Interviewer: The target is a bacterial ubiquinol-cytochrome c reductase iron-sulfur subunit: MHSVTFLQDQQVYIVRLPEGFYAVSAVCTHLGCITQWKPDADMIACPCHGSKFHPDGTKIEGPAPRPLPHFAISLTADGELLVDKLQIIKASQVLKA

The starting antibody Fv has a heavy chain (HC) and a light chain (LC), each numbered sequentially: VH: EVQLLESGGGLVQPGGSLRLSCAASGFTLNYYYMSWVRQAPGKGLEWVSAITPDGDDTYYADSVKGRFTISRDNSKNTLYLQMNSLRAEDTAVYYCAKESRKNPYWGQGTLVTVSS VL: DIQMTQSPSSLSASVGDRVTITCRASQSVGDDLNWYQQKPGKAPKLLIYAAKNLQSGVPSRFSGSGSGTDFTLTISSLQPEDFATYYCQQIYDIKSLTFGQGTKVEIK

The predicted pose of the binder on its target:
């Protein structure tokens, strides 16, 4: 029901839903290792100490003390997605599209 | 409405210390990357320091590393800059800034003068 | 740190002139480039975000272009209120949000 795209340069996952988009940090909240999208398991996995997260950033297991944060996401006038890593938003917020 | 109000500027001798405060209203500080930016009289903008929304990571320009400390108190919705070992070249208006790719916001600034 | 170099440092122009200001980054910043306008005694005002996007409330005579290392701010027809100093800022490297040295636009 969702698709996940990793923006490697920004270290952010874009999660596409039927109703829109949200952006999730790829940086593990434990010690800052870069996580990996595991499509077969439908999870985000940290290779360093075994933290695992749902695509919405909520923790499944492991030593990470917090969920992965969501970043502000908007559309430009040209219809391009704009991710703002300088602003964290509530995980319930979805850019409708 | 968003407001950032800097305070704590003033005249101080070289080697002295000052603590700047930036009180935020109209938004919750803990969602934003926050920074201090300074401008010496007649000069350009110089980024000084930044802090992550949770306060876990801090960053400094080379010109202030080891002398300045950025911090935040999210319960008071306030950003701080502790400035130690002040030098004449630190004389500037200091701006508090809410960083954002699309909607940055700047306070009015507070003047710090470092002079004998 | 990523150094941002603006050109020119200052210029003189008349009302109605087309003004072009450039900003060069020492390494690629993608489109993480802002343009600010600053008038004396005031905090900077954002004009352009993400290299080319006009901020709400900014007149359409302002435009931004470029990506990577080379960026341009253009004022198509300079107005009296546009005499100010302009700064670029990269926000690609969030550990050091560096500014260009500024370009002062003065009345001829």
């Amino acid at each position: 029901m969702h698709s996940v795209t990793f923006l490697q340069d920004q270290q952010v996952y874009i999660v596409r839903l039927p109703e829109g988009f949200y952006a999730v940090s790829a940086v593990c909240t434990h010690l800052g290792c870069i996580t990996q999208w595991k499509p077969d398991a439908d999870m985000i996995a940290c290779p360093c100490h075994g933290s695992k997260f749902h695509p919405d950033g909520t923790k499944i297991e492991g030593p990470a003390p917090r969920p992965l944060p969501h970043f502000a996401i908007s559309l430009t006038a040209d219809g391009e997605l704009l991710v703002d890593k300088l602003q964290i938003i509530k995980a319930s917020q979805v850019l409708k599209a | 409405e968003v407001q950032l109000l800097e305070s704590g500027g003033g005249l101080v001798q070289p080697g002295g210390s000052l603590r700047l405060s930036c009180a935020a209203s109209g938004f919750t500080l803990n969602y934003y990357y926050m920074s201090w930016v300074r401008q010496a009289p007649g000069k350009g903008l110089e980024w000084v320091s930044a802090i992550t929304p949770d306060g876990d990571d801090t960053y400094y320009a080379d010109s202030v590393k080891g002398r300045f400390t950025i911090s935040r108190d999210n319960s008071k919705n306030t950003l701080y800059l502790q400035m130690n070992s002040l030098r004449a070249e630190d004389t500037a208006v200091y701006y508090c800034a809410k960083e954002s790719r699309k909607n940055p916001y700047w306070g009015q600034g507070t003047l710090v003068t470092v002079s004998s | 740190d990523i150094q941002m170099t603006q050109s020119p440092s200052s210029l003189s122009a008349s009302v109605g002139d087309r003004v072009t200001i450039t900003c060069r980054a020492s390494q690629s910043v993608g489109d993480d480039l802002n343009w600010y306008q600053q008038k004396p005694g005031k905090a900077p005002k954002l004009l352009i975000y993400a290299a080319k996007n006009l901020q709400s409330g900014v007149p359409s005579r302002f435009s931004g272009s470029g990506s990577g290392t080379d960026f341009t701010l253009t004022i198509s027809s300079l107005q009296p209120e546009d005499f100010a100093t302009y700064y670029c800022q990269q926000i690609y490297d969030i550990k050091s949000l560096t500014f260009g040295q500024g370009t002062k636009v003065e009345i001829k």

How does it sit?

Designer: Every structure and binding outcome here is computed, not measured. The Fv lies along a target strand and the following loop. HC Tyr31 and Tyr33 make backbone hydrogen bonds with target Ile88 and Leu86, while HC Ser100 and Arg101 engage target Asp84. HC Lys102 and LC Tyr49 rest against target Leu82. Salt bridges join HC Asp54 and Asp56 to target Arg66, and LC Lys52 to target Asp78 and Glu80. This design is the first template, the best so far against which each trial is compared.

Interviewer: Should HC tyrosine 31 to leucine be considered a gain-of-binding substitution?

Designer: No, predicted binding is neutral. This CDR-H1 residue stops packing against target Ile88 but keeps their backbone hydrogen bond, which needs no ring. The template stays.

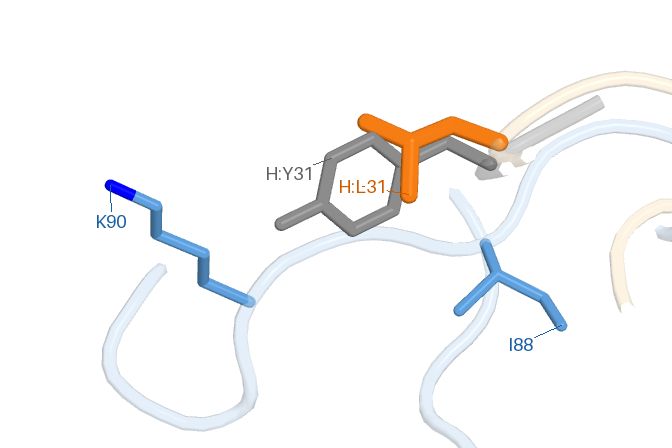
HC tyrosine 31 to leucine near target Ile88 and Lys90, with the old side chain gray, the new one orange and target residues blue. Here and below, any dashes link polar atoms that lie close in one sampled model; a bond that most other predictions lack is treated as absent in the text.

Interviewer: How's binding affected by HC tyrosine 33 to arginine?

Designer: Very negatively, in the prediction. Tyrosine lies against target Leu86, whereas the arginine variant has no reliable placement. A charged group probably suits that hydrophobic neighbor poorly.

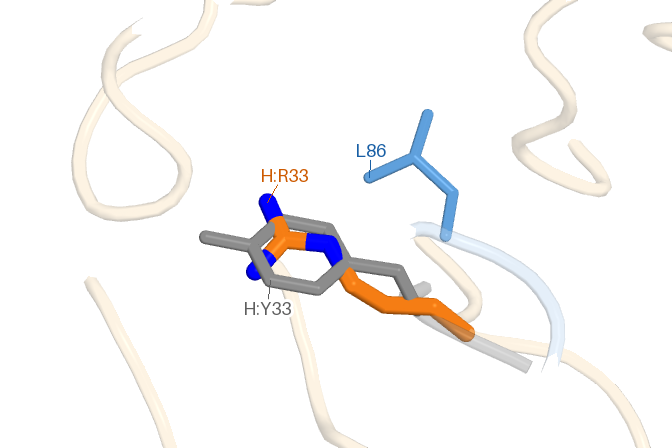
HC tyrosine 33 to arginine near target Leu86.

Interviewer: Do HC glutamate 99 to histidine and HC lysine 102 to glutamate damage the interface?

Designer: Yes, predicted binding suffers. The original CDR-H3 residues touch target Leu86 and Leu82, respectively. With both replaced, the complex is too uncertain to trace contacts or blame either substitution.

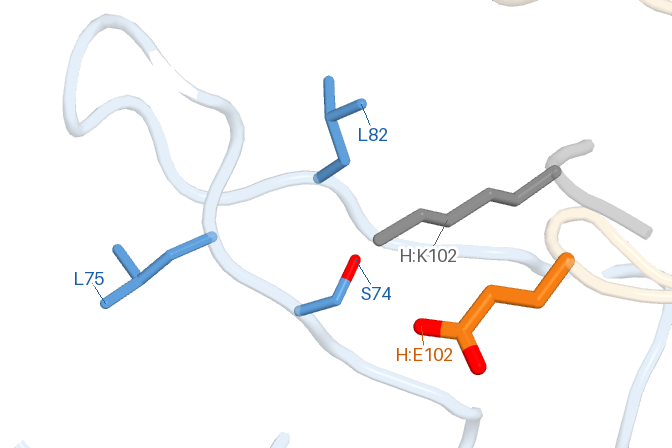
HC lysine 102 to glutamate near target Ser74, Leu75 and Leu82.

Interviewer: Is HC tyrosine 32 to threonine, with HC serine 100 to leucine, a gain?

Designer: No, it is predicted to lose binding. Threonine gives up tyrosine's hydrogen bond and packing with target Gln87. Leucine reaches Gln87 but cannot make serine's hydrogen bond to target Asp84. HC Asp56 also loses its salt bridge, and packing around target Leu86 thins. Either substitution could be responsible.

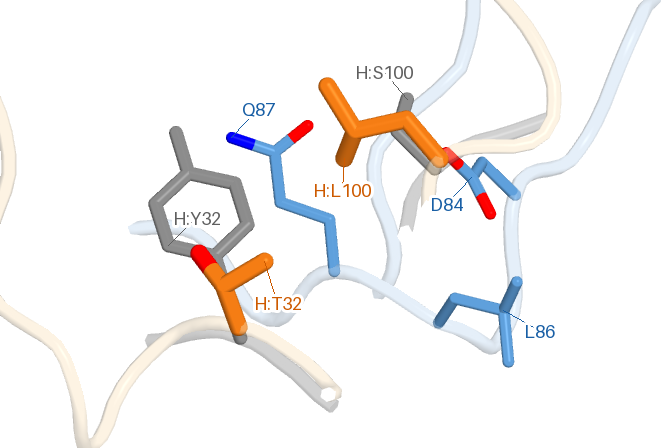
HC serine 100 to leucine and tyrosine 32 to threonine near target Asp84, Leu86 and Gln87.

Interviewer: What happens with HC tyrosine 33 to phenylalanine plus LC tyrosine 49 to phenylalanine?

Designer: Predicted binding hardly changes. HC Phe33 keeps the backbone bond and packing with target Leu86, and LC Phe49, in the framework, still meets target Leu82. Both hydroxyls seem dispensable, but the template stays.

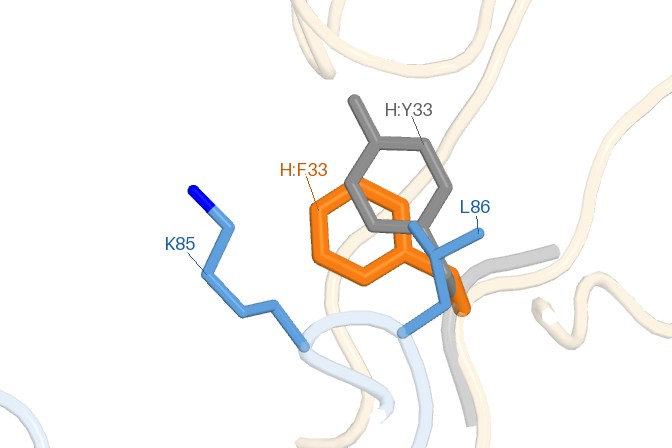
HC tyrosine 33 to phenylalanine near target Lys85 and Leu86.

Interviewer: Does LC isoleucine 91 to phenylalanine harm the interface?

Designer: No, binding is expected to hold. Both side chains pack against target Leu86 from CDR-L3. The larger one brings no evident advantage, so isoleucine remains.

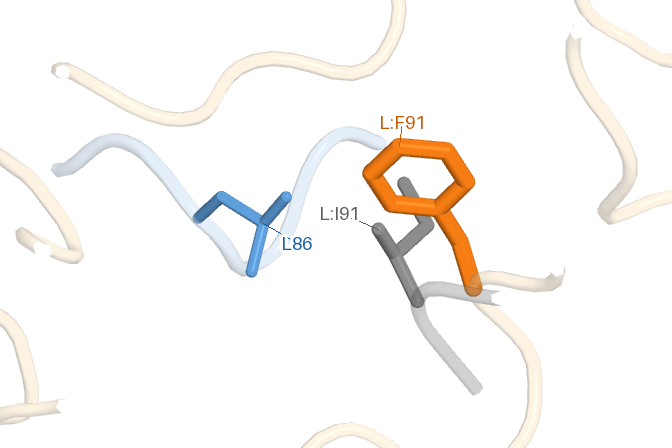
LC isoleucine 91 to phenylalanine near target Leu86.

Interviewer: Would HC serine 100 to phenylalanine, with LC tyrosine 49 to alanine, count as a gain?

Designer: No, predicted binding falls sharply, and the model cannot settle on an arrangement. The pair removes the hydroxyl that bonds to target Asp84 and the ring against target Leu82. Either loss could matter.

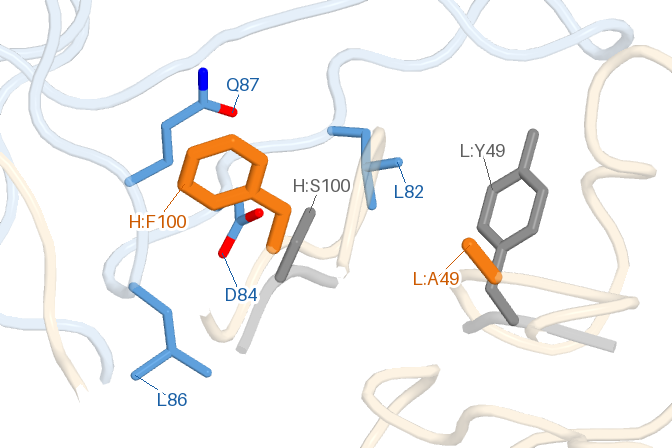
HC serine 100 to phenylalanine and LC tyrosine 49 to alanine near target Leu82, Asp84, Leu86 and Gln87.

Interviewer: How's binding affected by LC aspartate 31 to asparagine?

Designer: It isn't, really, in the prediction. Neither residue makes lasting contact with the target from this CDR-L1 position, so the charge seems unimportant. The template is unchanged.

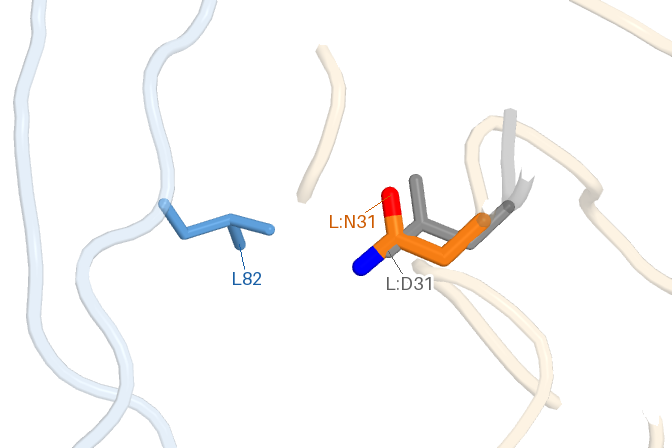
LC aspartate 31 to asparagine near target Leu82.

Interviewer: Does LC asparagine 53 to tyrosine damage the interface?

Designer: No, it is predicted to benefit binding, and it enters the template. Asparagine only packs against target Thr76. Tyrosine reaches from CDR-L2 to both Thr76 and Asp78, packing and hydrogen bonding with each. A broad ring with a polar tip apparently suits this end of the strand, enough to offset LC Lys52 losing its salt bridge to target Glu80.

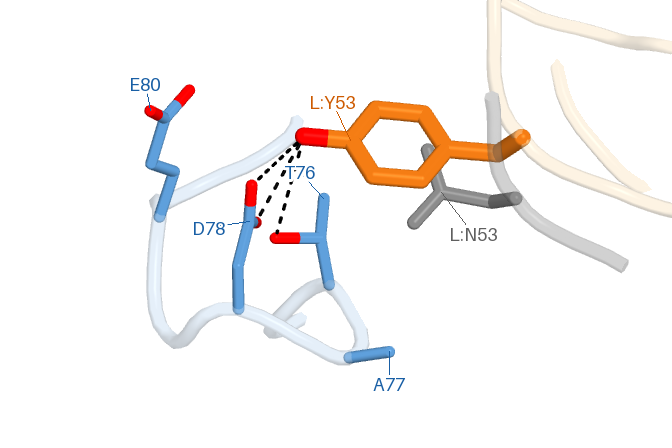
LC asparagine 53 to tyrosine near target Thr76, Ala77, Asp78 and Glu80.

Interviewer: Is there a gain from HC aspartate 56 to glutamine with HC serine 100 to lysine?

Designer: No, modelled binding drops. The salt bridge to target Arg66 becomes a neutral hydrogen bond. Lysine, despite its complementary charge, only grazes target Asp84, where serine makes a hydrogen bond. The two costs cannot be separated.

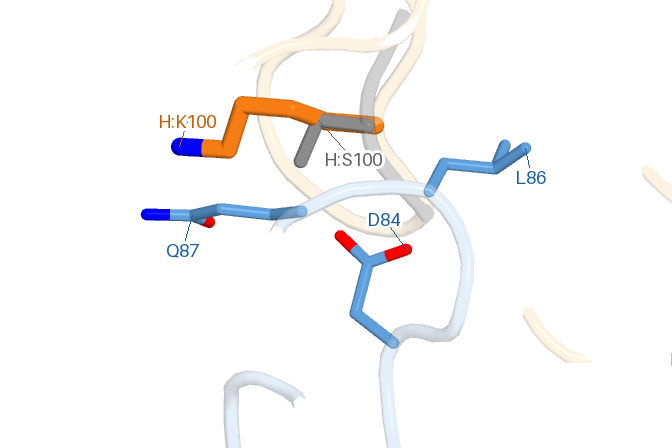
HC serine 100 to lysine near target Asp84, Leu86 and Gln87.

Interviewer: What is the effect of HC tyrosine 31 to glutamine plus HC tyrosine 33 to leucine?

Designer: Predicted binding is about level, so the template stays. Both backbone bonds survive, and leucine still packs against target Leu86, although position 31 loses its packing on target Ile88 and LC Ile94 leaves Leu86. Position 33 seems to need hydrophobic bulk, though not necessarily a ring.

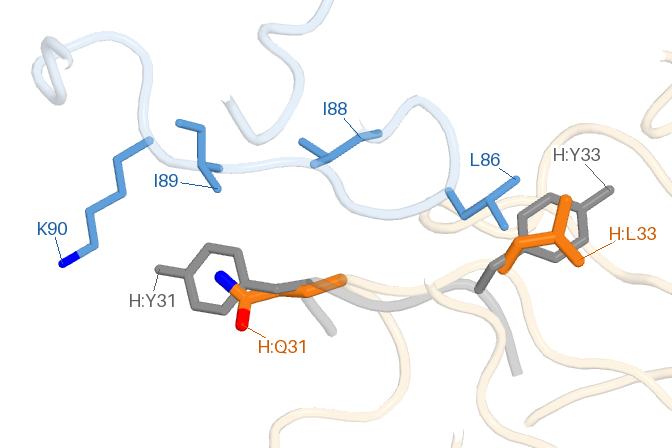
HC tyrosine 31 to glutamine and tyrosine 33 to leucine near target Leu86, Ile88 and Lys90.

Interviewer: Do HC tyrosine 32 to asparagine and LC tyrosine 92 to arginine hurt the interface?

Designer: No, predicted binding improves, and both join the template. Where LC Tyr92 merely brushes target Asp9, on a helix, arginine forms a salt bridge. HC Asn32 gives up the hydrogen bond and packing with target Gln87. Elsewhere HC Asp54 gains contact with target Ile88, HC Asp56 loses its salt bridge, and HC Glu99 and LC Ile94 ease off target Leu86. The new charge pair is a plausible explanation, but neither substitution appears alone.

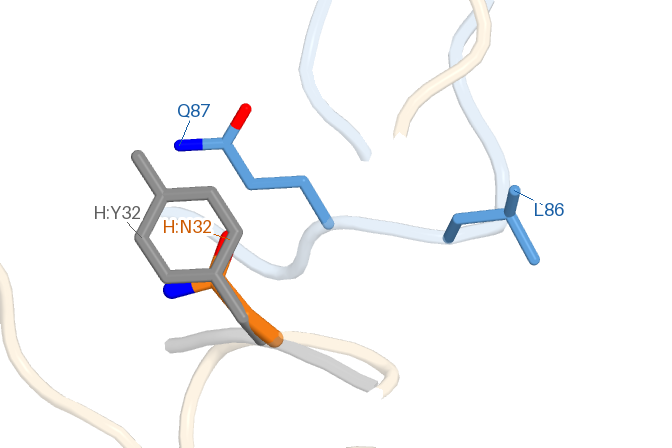
HC tyrosine 32 to asparagine near target Leu86 and Gln87.

Interviewer: Should HC serine 100 to glutamine, with LC tyrosine 53 to asparagine, be considered a gain?

Designer: No, the predicted loss is large, with no dependable binding geometry. This undoes the helpful tyrosine at target Thr76 and Asp78 while replacing the serine at target Asp84, so both may contribute.

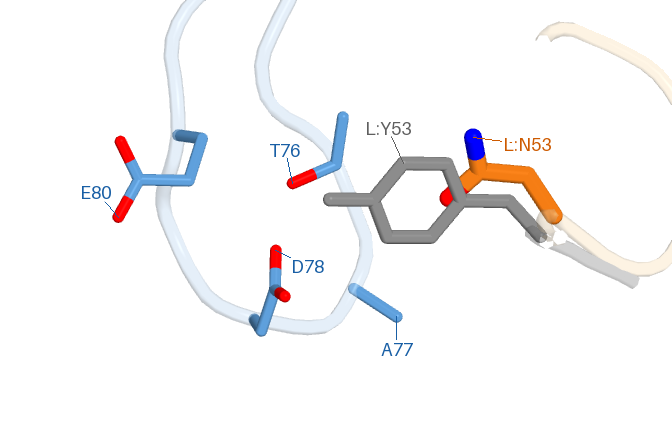
LC tyrosine 53 to asparagine near target Thr76, Asp78 and Glu80, with the variant laid onto the earlier design's pose.

Interviewer: How does binding respond to HC asparagine 32 to phenylalanine plus HC arginine 101 to tyrosine?

Designer: Negatively, in the model. Phenylalanine restores packing against target Gln87. Tyrosine keeps arginine's contacts with target Leu82 and Asp84 and adds Leu86, but loses the hydrogen bond to the backbone of target Val83. That bond may outweigh the extra packing, though the pairing leaves this uncertain.

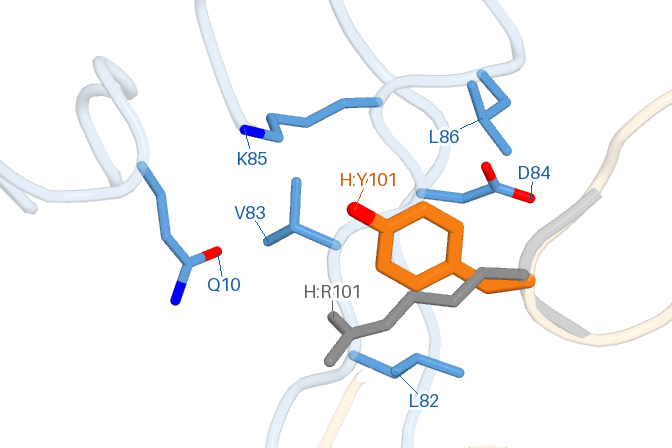
HC arginine 101 to tyrosine near target Leu82, Val83, Asp84 and Leu86.

Interviewer: Are HC tyrosine 33 to glycine and HC arginine 101 to asparagine damaging?

Designer: Yes, predicted binding suffers badly, and no trustworthy complex emerges. Glycine has no side chain to cover target Leu86, and asparagine probably lacks arginine's reach along target Leu82 to Asp84. Their shares of the loss are unknown.

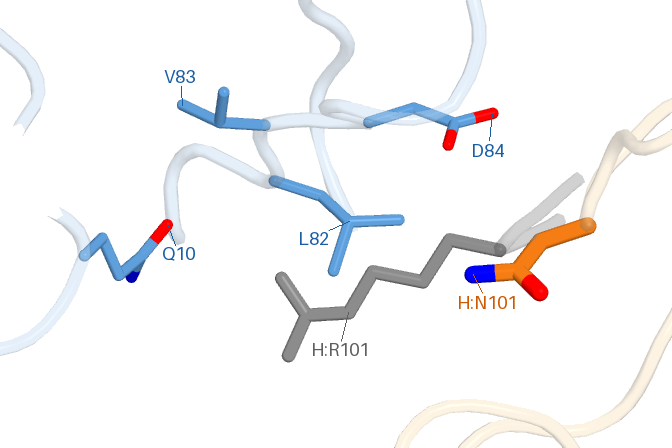
HC arginine 101 to asparagine near target Leu82, Val83 and Asp84, with the variant laid onto the earlier design's pose.

Interviewer: Is HC glycine 55 to asparagine, with LC glycine 30 to serine, a gain?

Designer: Yes, it gains predicted binding, and both enter the template. Neither glycine has a steady contact. HC Asn55 now skims target Arg66, and LC Ser30 skims target Asp9. Such faint contacts don't explain the improvement, though replacing glycines might steady the loops.

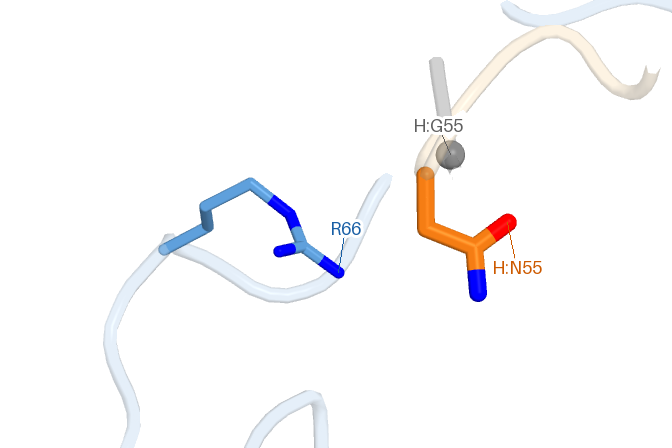
HC glycine 55 to asparagine near target Arg66.

Interviewer: How's binding affected by HC serine 100 to glutamate?

Designer: Very negatively, by prediction. Glutamate packs and hydrogen bonds with target Gln87, but the bond to target Asp84 is gone. Like charges may repel, yet every larger residue tried here accompanies a loss regardless of charge. That suggests serine's small size and hydroxyl are what fit.

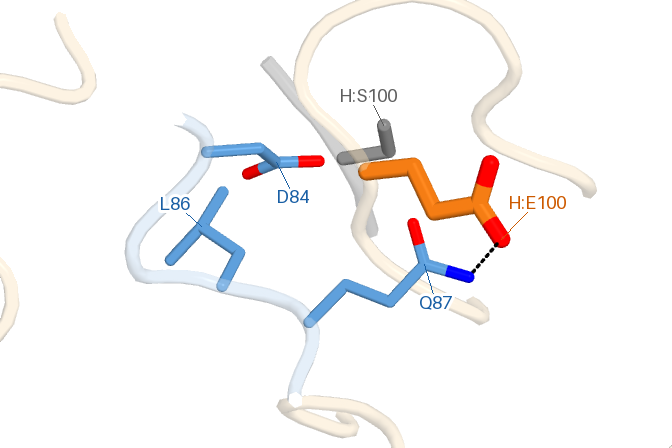
HC serine 100 to glutamate near target Asp84, Leu86 and Gln87.

Interviewer: Does HC glutamate 99 to tryptophan damage the interface?

Designer: Yes, modelled binding suffers greatly. Both residues make only glancing contact with target Leu86. However, neighboring HC Ser100 loses its bond to target Asp84, even as HC Asn32 gains one to target Gln87. The bulky ring may shift CDR-H3.

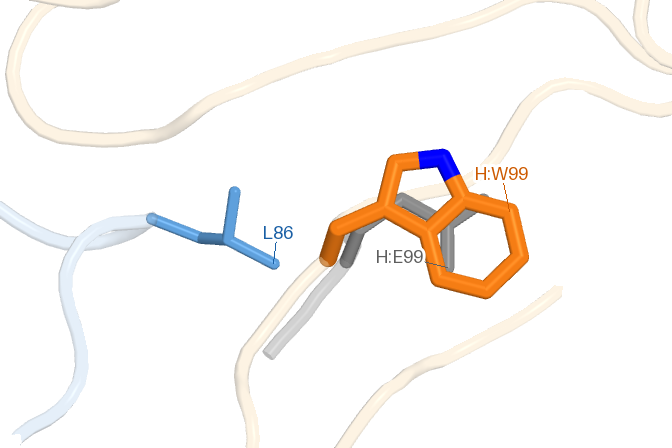
HC glutamate 99 to tryptophan near target Leu86.

Interviewer: Which design is best overall?

Designer: The template carrying HC Asn32 and Asn55 with LC Ser30, Tyr53 and Arg92. It has a confidently modelled interface and far better predicted binding than the start: VH: EVQLLESGGGLVQPGGSLRLSCAASGFTLNYNYMSWVRQAPGKGLEWVSAITPDNDDTYYADSVKGRFTISRDNSKNTLYLQMNSLRAEDTAVYYCAKESRKNPYWGQGTLVTVSS VL: DIQMTQSPSSLSASVGDRVTITCRASQSVSDDLNWYQQKPGKAPKLLIYAAKYLQSGVPSRFSGSGSGTDFTLTISSLQPEDFATYYCQQIRDIKSLTFGQGTKVEIK

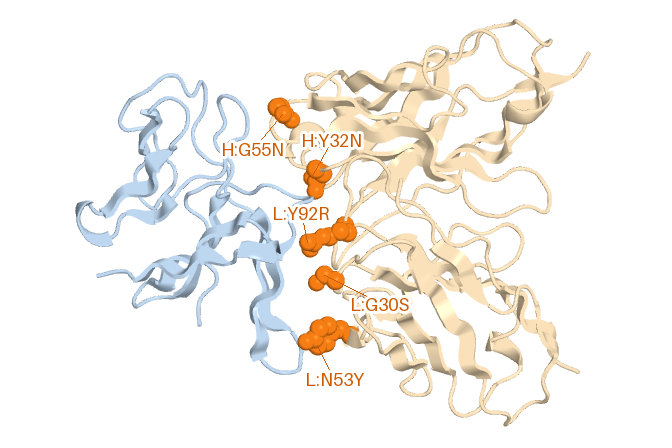
The whole final complex, with the target pale blue, the binder pale orange and side chains that differ from the start as orange spheres.

Interviewer: What does this target want from a binder?

Designer: The predictions favor a small hydroxyl residue at HC 100 for target Asp84, beside HC Arg101 bonding to the backbone of target Val83. They favor hydrophobic side chains at HC 33 and LC 91 against target Leu86, with a ring at LC 49 and HC Lys102 against target Leu82. HC 31 bonds to target Ile88 through its backbone and tolerates different side chains.

Around that core, the best design places LC Tyr53 on target Thr76 and Asp78, LC Arg92 opposite target Asp9, and HC Asp54 opposite target Arg66. The predictions argue against enlarging HC 100, putting an aromatic residue at HC 99, placing arginine at HC 33, or trading the hydrogen bonds along the target's strand for extra packing.